Side-chain substitutions in a minibinder against an HxlR-type protein

The target was an HTH hxlR-type domain-containing protein from the Terrabacteria group: MSPSPLAAALERVGDRWSLLLVESLLDGPRRFNELSEQVPGIAPNILTGRLRRLERAGIVRSAPYSRRPLRVEYALTGDGRDLASALRLLADWGARRSSGGVAEAYEPMRHATCGTPLEARWYCPTCALAVSDQEAADTRIV

The starting design was a 66-residue minibinder: DKDFYVSVSEEDGNYTLYIRQNGEVEKYEFAAYRSGDDVIVQNDDFDIEDEELFEAAVDEIEEFVQ

This is the structural model for those sequences.
């Protein structure tokens, strides 16, 4: 069986810790303790290992903010930021299936210019328009 | 002579800095790793005000972490 593009993606980010860390970094750089607070229950050595894995995979980069001892903050690379749309769709799907606090706690991405919550849509460049959710669901994706 | 002892221990990638001074022991848990010649510490502060003690603690951490 030839590996699929999804399988290739999962090789780099296919665990929930990795995706939650990417989500935490969408709004900018974070220090280790900030990431630890946003992903509760993860042990410090596991968090360290996941961050190092994401760095090796080119998803995250680190930069020093303290010299002695050396401490770094983490940010998404361009490659890591390219995941943002897929992650937002996954989070949006997760929030819609949930009830109570998860749905109410979800904060959508907002357009920096006007503050409007963003929506993700398929776009047809030939027709120069967005495809409705129903039409996109009926379209075969290859 | 120093009035303190500093040591570091490790278990499964988790480190503990011990400071023994005046019959008391302080402990600081942290994660860390070595990247080249640098030791990266995954902890925002050790809350050590004494400069000599602070330097000894950082030296011990940087020497201990492989």
């Amino acid at each position: 069986m030839s590996p699929s593009p999804l399988a290739a993606a999962l090789e780099r980010v296919g665990d929930r810790w990795s995706l939650l860390l990417v989500e935490s970094l969408l709004d900018g750089p974070r220090r280790f303790n900030e990431l630890s607070e946003q992903v509760p229950g993860i042990a410090p050595n596991i968090l360290t290992g996941r961050l190092r894995r994401l760095e090796r995979a080119g998803i995250v980069r680190s930069a020093p903010y303290s010299r002695r001892p050396l401490r770094v903050e983490y940010a998404l690379t361009g490659d890591g930021r390219d995941l943002a749309s897929a992650l937002r769709l996954l989070a949006d799907w997760g929030a819609r299936r949930s009830s109570g606090g998860v749905a109410e706690a979800y904060e959508p991405m907002r357009h920096a210019t006007c503050g409007t919550p963003l929506e993700a849509r398929w776009y047809c460049p030939t027709c120069a328009l967005a495809v409705s959710d129903q039409e996109a669901a009926d379209t075969r994706i290859v | 002579d120093k009035d303190f002892y500093v040591s570091v221990s490790e278990e499964d990638g988790n480190y503990t800095l011990y400071i023994r001074q005046n019959g008391e022991v302080e402990k600081y848990e942290f994660a860390a790793y070595r990247s080249g010649d640098d030791v990266i510490v995954q902890n925002d502060d050790f809350d050590i005000e004494d400069e000599e003690l602070f330097e000894a603690a950082v030296d011990e951490i940087e020497e201990f972490v492989q």

The site on the target had a helical part, including F32, N33, P44, N45, T48 and R52, and a neighboring stretch where the loop of R68, P69 and L70 led into a strand bearing R71, V72 and Y74. The binder paired its fourth strand with the backbone of target L70, laid its third strand against the helical part, and faced target R68 with its helix. All structures here were predicted, and every outcome was computed from them rather than measured. Each trial modified the best design so far, called the template.

Trial 1, D38→V + Q42→H, was predicted to be neutral. On the binder's fourth strand, valine touched target L70 just as aspartate had. Q42 had rested against target F32 and hydrogen-bonded to Y74; histidine kept these contacts, fitted against T48 and Y74, and added a hydrogen bond to T48. Binder D44, however, lost its hydrogen bond to target N33, which may have offset the gains. The template was unchanged.

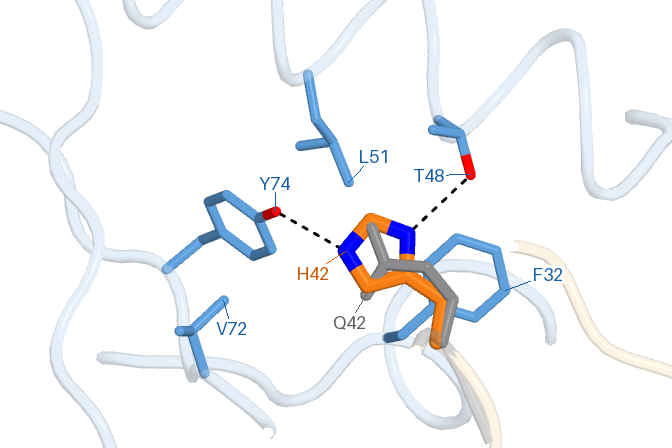
Q42→H, with the old side chain in gray, the new one in orange, and target F32, T48, L51, V72 and Y74 in blue. Here and below, any dashes link polar atoms that lie close in one sampled model; the text goes by what most predictions agree on, which may be fewer bonds.

Trial 2, D44→L + E62→D, ranked far lower. In the template, the binder's loop residue D44 hydrogen-bonded to target N33 and Y65, while its helix residue E62 formed a salt bridge with target R68. The variant could not be placed reliably on the target. Leucine has no polar side-chain atoms and aspartate has less reach than glutamate, so either substitution could have been responsible.

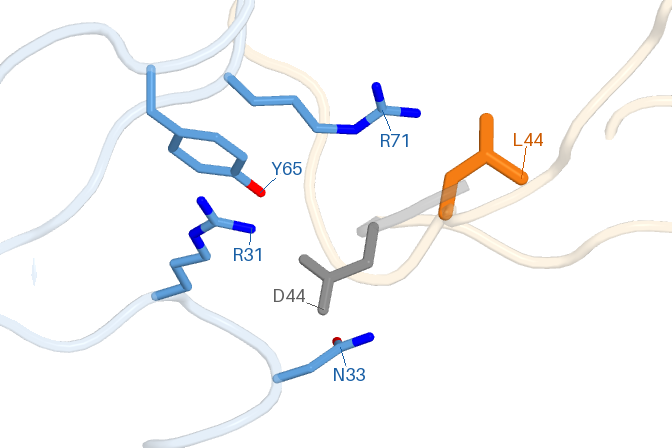
D44→L, with the variant laid onto the template's pose, near target R31, N33, Y65 and R71.

Trial 3, G13→R + D44→T, underperformed in silico. Binder loop position 13 only grazed target N45, whether as glycine or arginine. T44 kept a hydrogen bond to target N33 and leaned on R71, but no longer bonded to Y65, and binder N43 lost its backbone hydrogen bond to target R71. The altered contacts suggested threonine as the cause, though it was not tested alone.

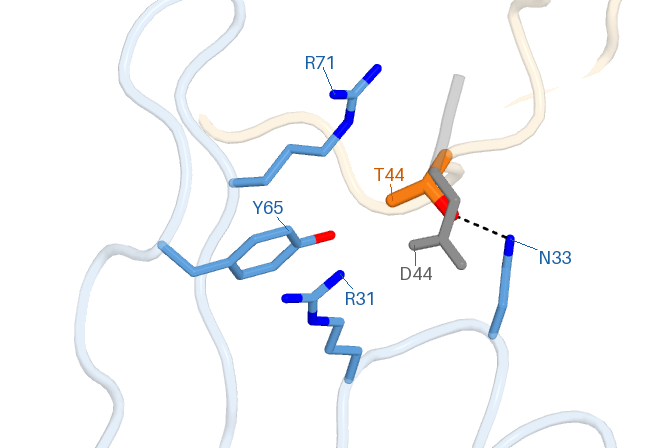
D44→T beside target R31, N33, Y65 and R71.

Trial 4, V58→F, was expected to give a weaker binder. From the binder's helix, valine had nestled against target R68 and P69. Phenylalanine touched only P69, and the hydrogen bond from binder D44 to target N33 disappeared. The ring was probably too bulky for the space between the helix and the target loop.

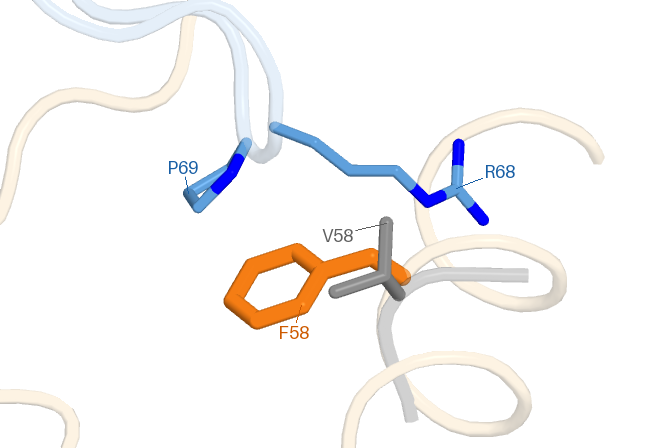
V58→F beside target R68 and P69.

Trial 5, E62→W, was predicted to be severely damaging. It removed a salt bridge from the binder's helix to target R68, and no trustworthy arrangement of the complex emerged. As a lone substitution, it showed that this position was sensitive, presumably to the loss of negative charge, the bulk of the indole ring, or both.

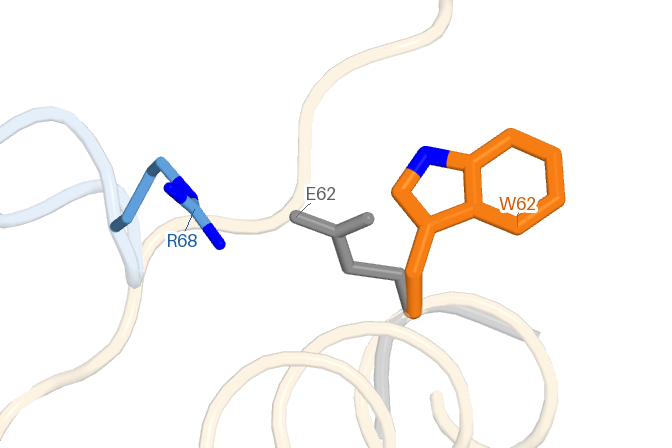
E62→W beside target R68.

Trial 6, R34→A + E62→L, ranked far below the template and yielded no dependable binding mode. R34, on the binder's third strand, had only brushed target R52, whereas E62 had paired with target R68. Losing the acid was the likelier cause, in line with the tryptophan result, although a contribution from alanine could not be excluded.

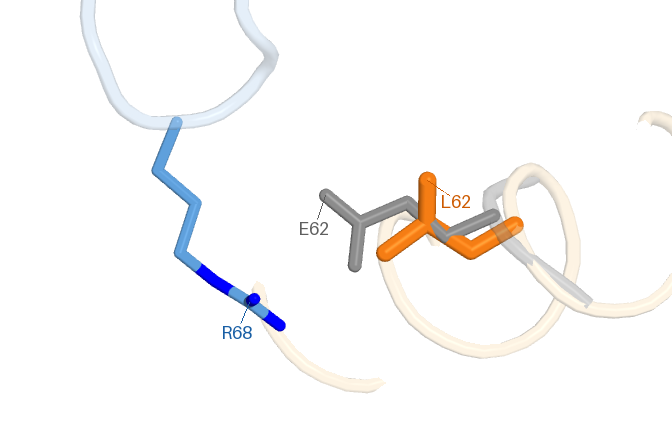
E62→L near target R68, with the variant superimposed on the template's pose.

Trial 7, F54→Y, was predicted to be advantageous. The ring on the binder's helix still lay against target R68 and P69, and the residue now also hydrogen-bonded to the backbone of R68. Elsewhere, binder D44 exchanged its hydrogen bond to target N33 for one to that residue's backbone, and binder E55 lost its packing against target R68 but kept the salt bridge. Tyrosine plausibly helped by adding a hydroxyl while preserving the aromatic fit. This variant became the template.

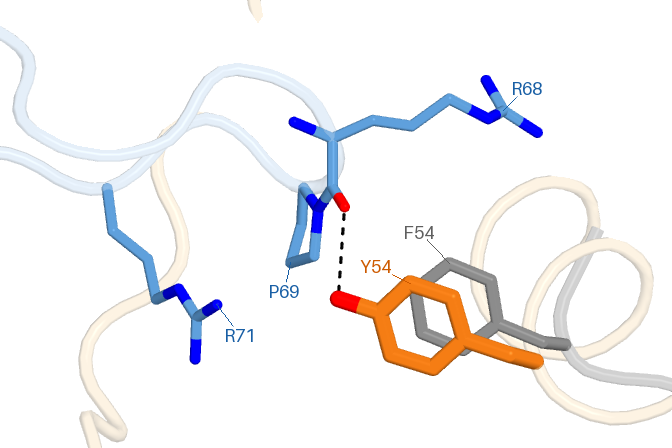
F54→Y beside target R68, P69 and R71.

Trial 8, N43→Y + D44→Y, was predicted to be strongly deleterious. In the new template, binder D44 sat against target R31 and N33 and hydrogen-bonded to F32, N33 and Y65, while the backbone of binder N43 bonded to target R71. The variant's position on the target was too uncertain to interpret. Adjacent large rings probably could not fit where small polar residues had been closely held.

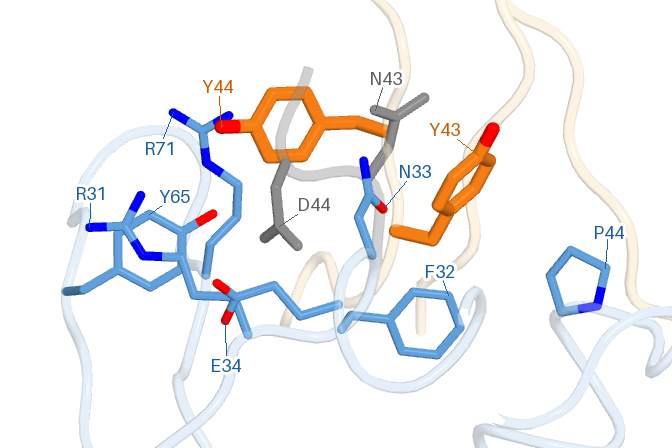
N43→Y + D44→Y, laid onto the template's pose, among target residues including F32, N33, Y65 and R71.

Trial 9, I40→E + E55→D, underperformed by a wide margin in silico, leaving no credible complex to inspect. I40, on the binder's fourth strand, had covered target L70 and V72, and binder E55 had formed a salt bridge with target R68. Burying a charge against hydrophobic side chains is usually costly, so I40→E was more suspect than the shortening of an acid.

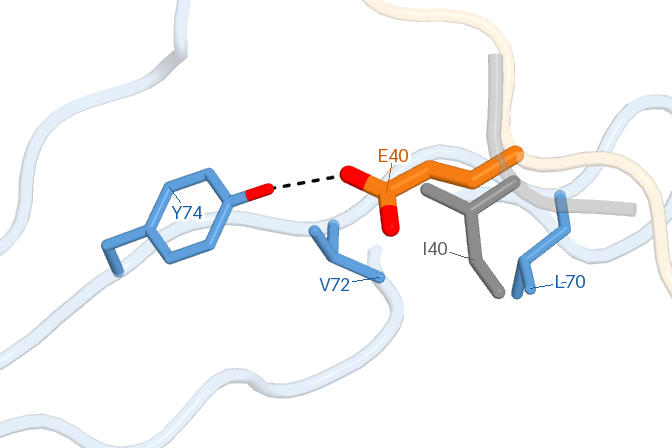
I40→E beside target L70, V72 and Y74.

Trial 10, D44→S, was expected to give a much weaker binder. Serine lost the aspartate's contacts with target R31, F32, N33 and Y65. It made only a backbone hydrogen bond to target R71, while binder N43 lost its own bond to that residue. Being small and polar was apparently insufficient here, which suggested a need for the carboxylate itself.

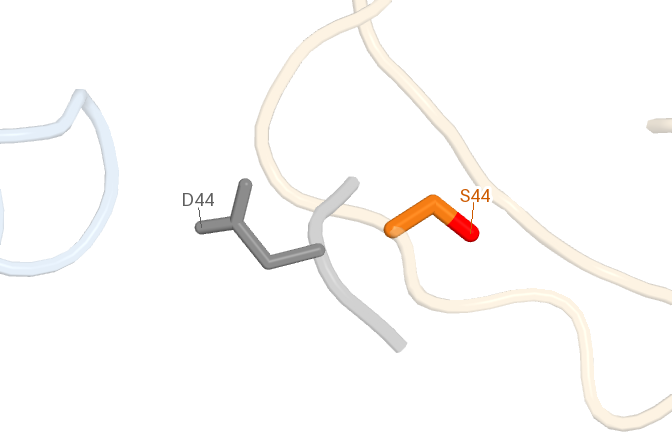
D44→S, with the template laid onto the variant's pose and no target residue near enough to be drawn.

Trial 11, N14→Q, ranked lower. On the binder's second strand, asparagine had pressed against target N45 and hydrogen-bonded to its side chain and backbone. Glutamine merely skimmed target P44 and N45, and the backbone bond from binder D12 to N45 was lost too. A new hydrogen bond from binder Q42 to target T48 did not compensate. The extra methylene probably carried the amide out of position.

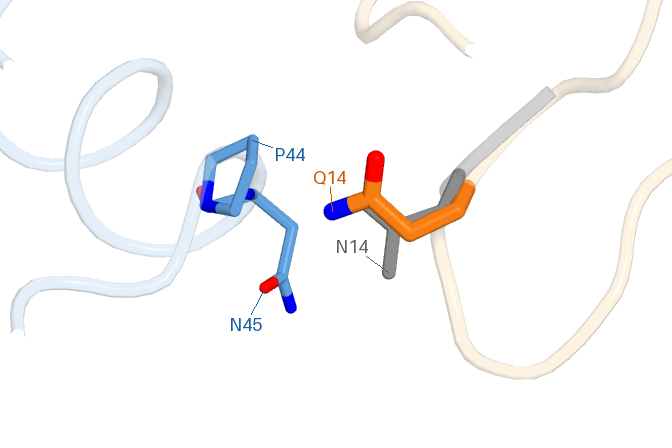
N14→Q beside target P44 and N45.

Trial 12, Q42→H + E55→D, outperformed the template in silico. Histidine again kept the contacts with target F32 and Y74, adding close packing with T48 and Y74 and a hydrogen bond to T48. Binder D55 retained the salt bridge to target R68 and gained a backbone hydrogen bond with it. Binder F46 also came to rest on target P69 and bonded through its backbone to R71.

Histidine had appeared in a neutral pair in trial 1, so the gain could have come from aspartate, the combination or the changed background. The result also strengthened the case against I40→E in trial 9. Both new substitutions joined Y54 in the template.

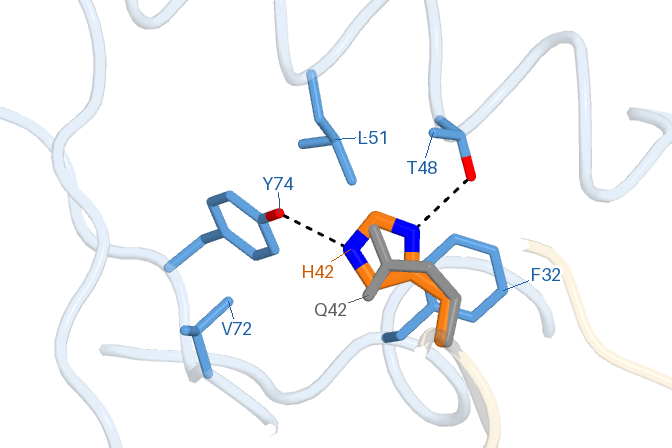
Q42→H among target F32, T48, L51, V72 and Y74.

Trial 13, V39→I + F46→I, was predicted to be damaging. Position 39, on the binder's fourth strand, had only marginal contact with target L70 before and after. In the binder's loop, I46 preserved the backbone hydrogen bond to target R71 but lost the contact with P69. Aromatic rings stack well on proline, so removing this one was a plausible cause, though the pair left that unproven.

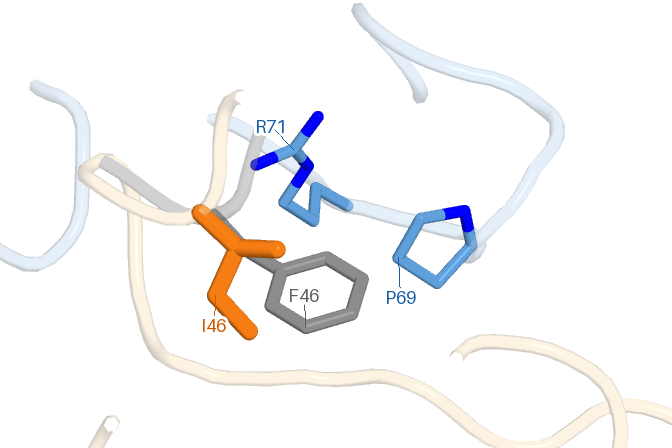
F46→I beside target P69 and R71.

Trial 14, H42→N, was predicted to be tolerated, ranking about level with the template. Asparagine still touched target F32 and hydrogen-bonded to T48 and Y74, but gave up histidine's packing against the latter pair. Binder N43 also lost its backbone bond to target R71. Hydrogen bonding therefore seemed more relevant at position 42 than the ring. The template kept histidine.

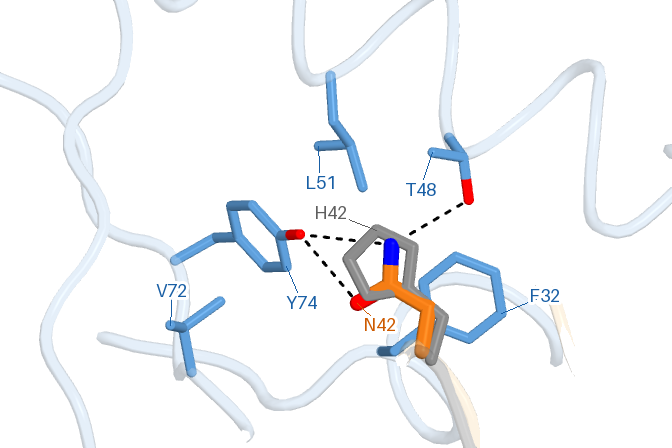
H42→N among target F32, T48, L51, V72 and Y74.

Trial 15, A31→S + D38→E, was predicted to be neutral. On the binder's third strand, serine kept alanine's contact with target P44 and added a hydrogen bond to T48. Binder E38 stayed against target L70 and reached R67 to form a salt bridge. The added contacts brought no clear gain, perhaps because polar groups must give up water to make them. Neither substitution was carried forward.

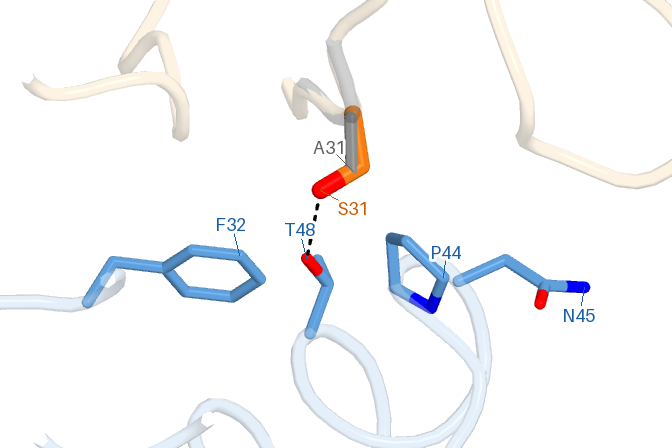
A31→S beside target F32, P44, N45 and T48.

Trial 16, Q21→H + A31→T, was predicted to be beneficial. Position 21, on the binder's second strand, had no persistent contact with the target in either form. T31 hydrogen-bonded to target T48, as serine had, but also extended its packing from P44 to N45 and T48. Along the same strand, binder Y33 gained hydrogen bonds to target E55 and Y74, and binder S35 bonded to target E55. Binder N14 lost its hydrogen bonds to target N45, and binder N43 its backbone bond to target R71.

Threonine's extra methyl group may have seated the strand more snugly, although an indirect effect of H21 remained possible. Both substitutions were kept.

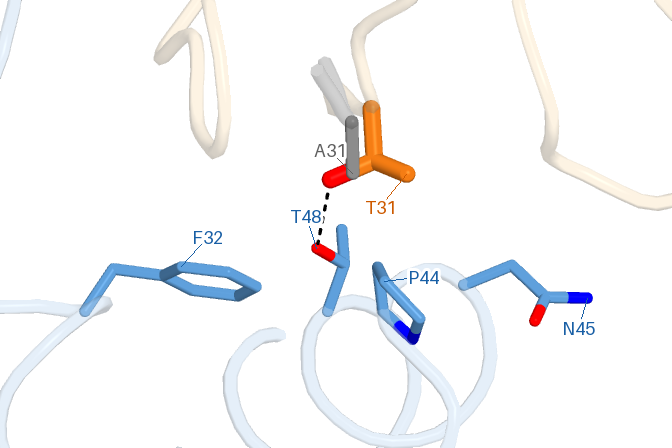
A31→T beside target F32, P44, N45 and T48.

The best design overall came from trial 16 and carried Q21→H + A31→T + Q42→H + F54→Y + E55→D. It ranked far higher than the start, and its interface was predicted with confidence.

Its sequence was: DKDFYVSVSEEDGNYTLYIRHNGEVEKYEFTAYRSGDDVIVHNDDFDIEDEELYDAAVDEIEEFVQ

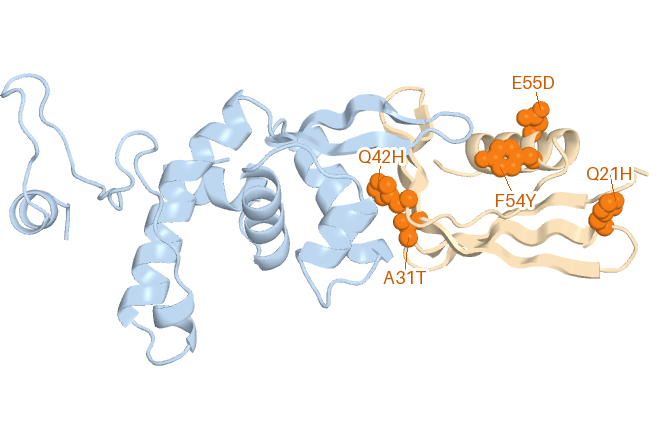
The final complex, with the target in pale blue, the binder in pale orange, and the side chains that differ from the start as orange spheres.

Taken together, the predictions favored a binder that surrounded target R68 with acidic side chains, here D55, D59 and E62. Every variant that replaced E62 ranked far lower, including a pair that kept the charge with aspartate. Against the same target loop, they favored tyrosine at binder position 54 for its hydrogen bond to the target backbone, compact valine over phenylalanine at 58, and probably an aromatic ring at 46.

On the binder's fourth strand, the preferred designs kept V41 paired with the backbone of target L70, a hydrophobic I40 over target L70 and V72, and histidine or asparagine at 42 to bond with target T48 and Y74. Binder position 44 was best left as aspartate: every variant replacing it ranked lower, although its partners shifted and it finished in a salt bridge with target R71. Facing the target's helices, the predictions favored asparagine over glutamine at binder position 14 and probably threonine at 31, with Y33 and S35 supplying hydrogen bonds. The changes to avoid, by these predictions, were removing the acids at binder positions 44 and 62, crowding positions 43, 44 and 58 with large rings, and placing a charge on the hydrophobic patch under position 40.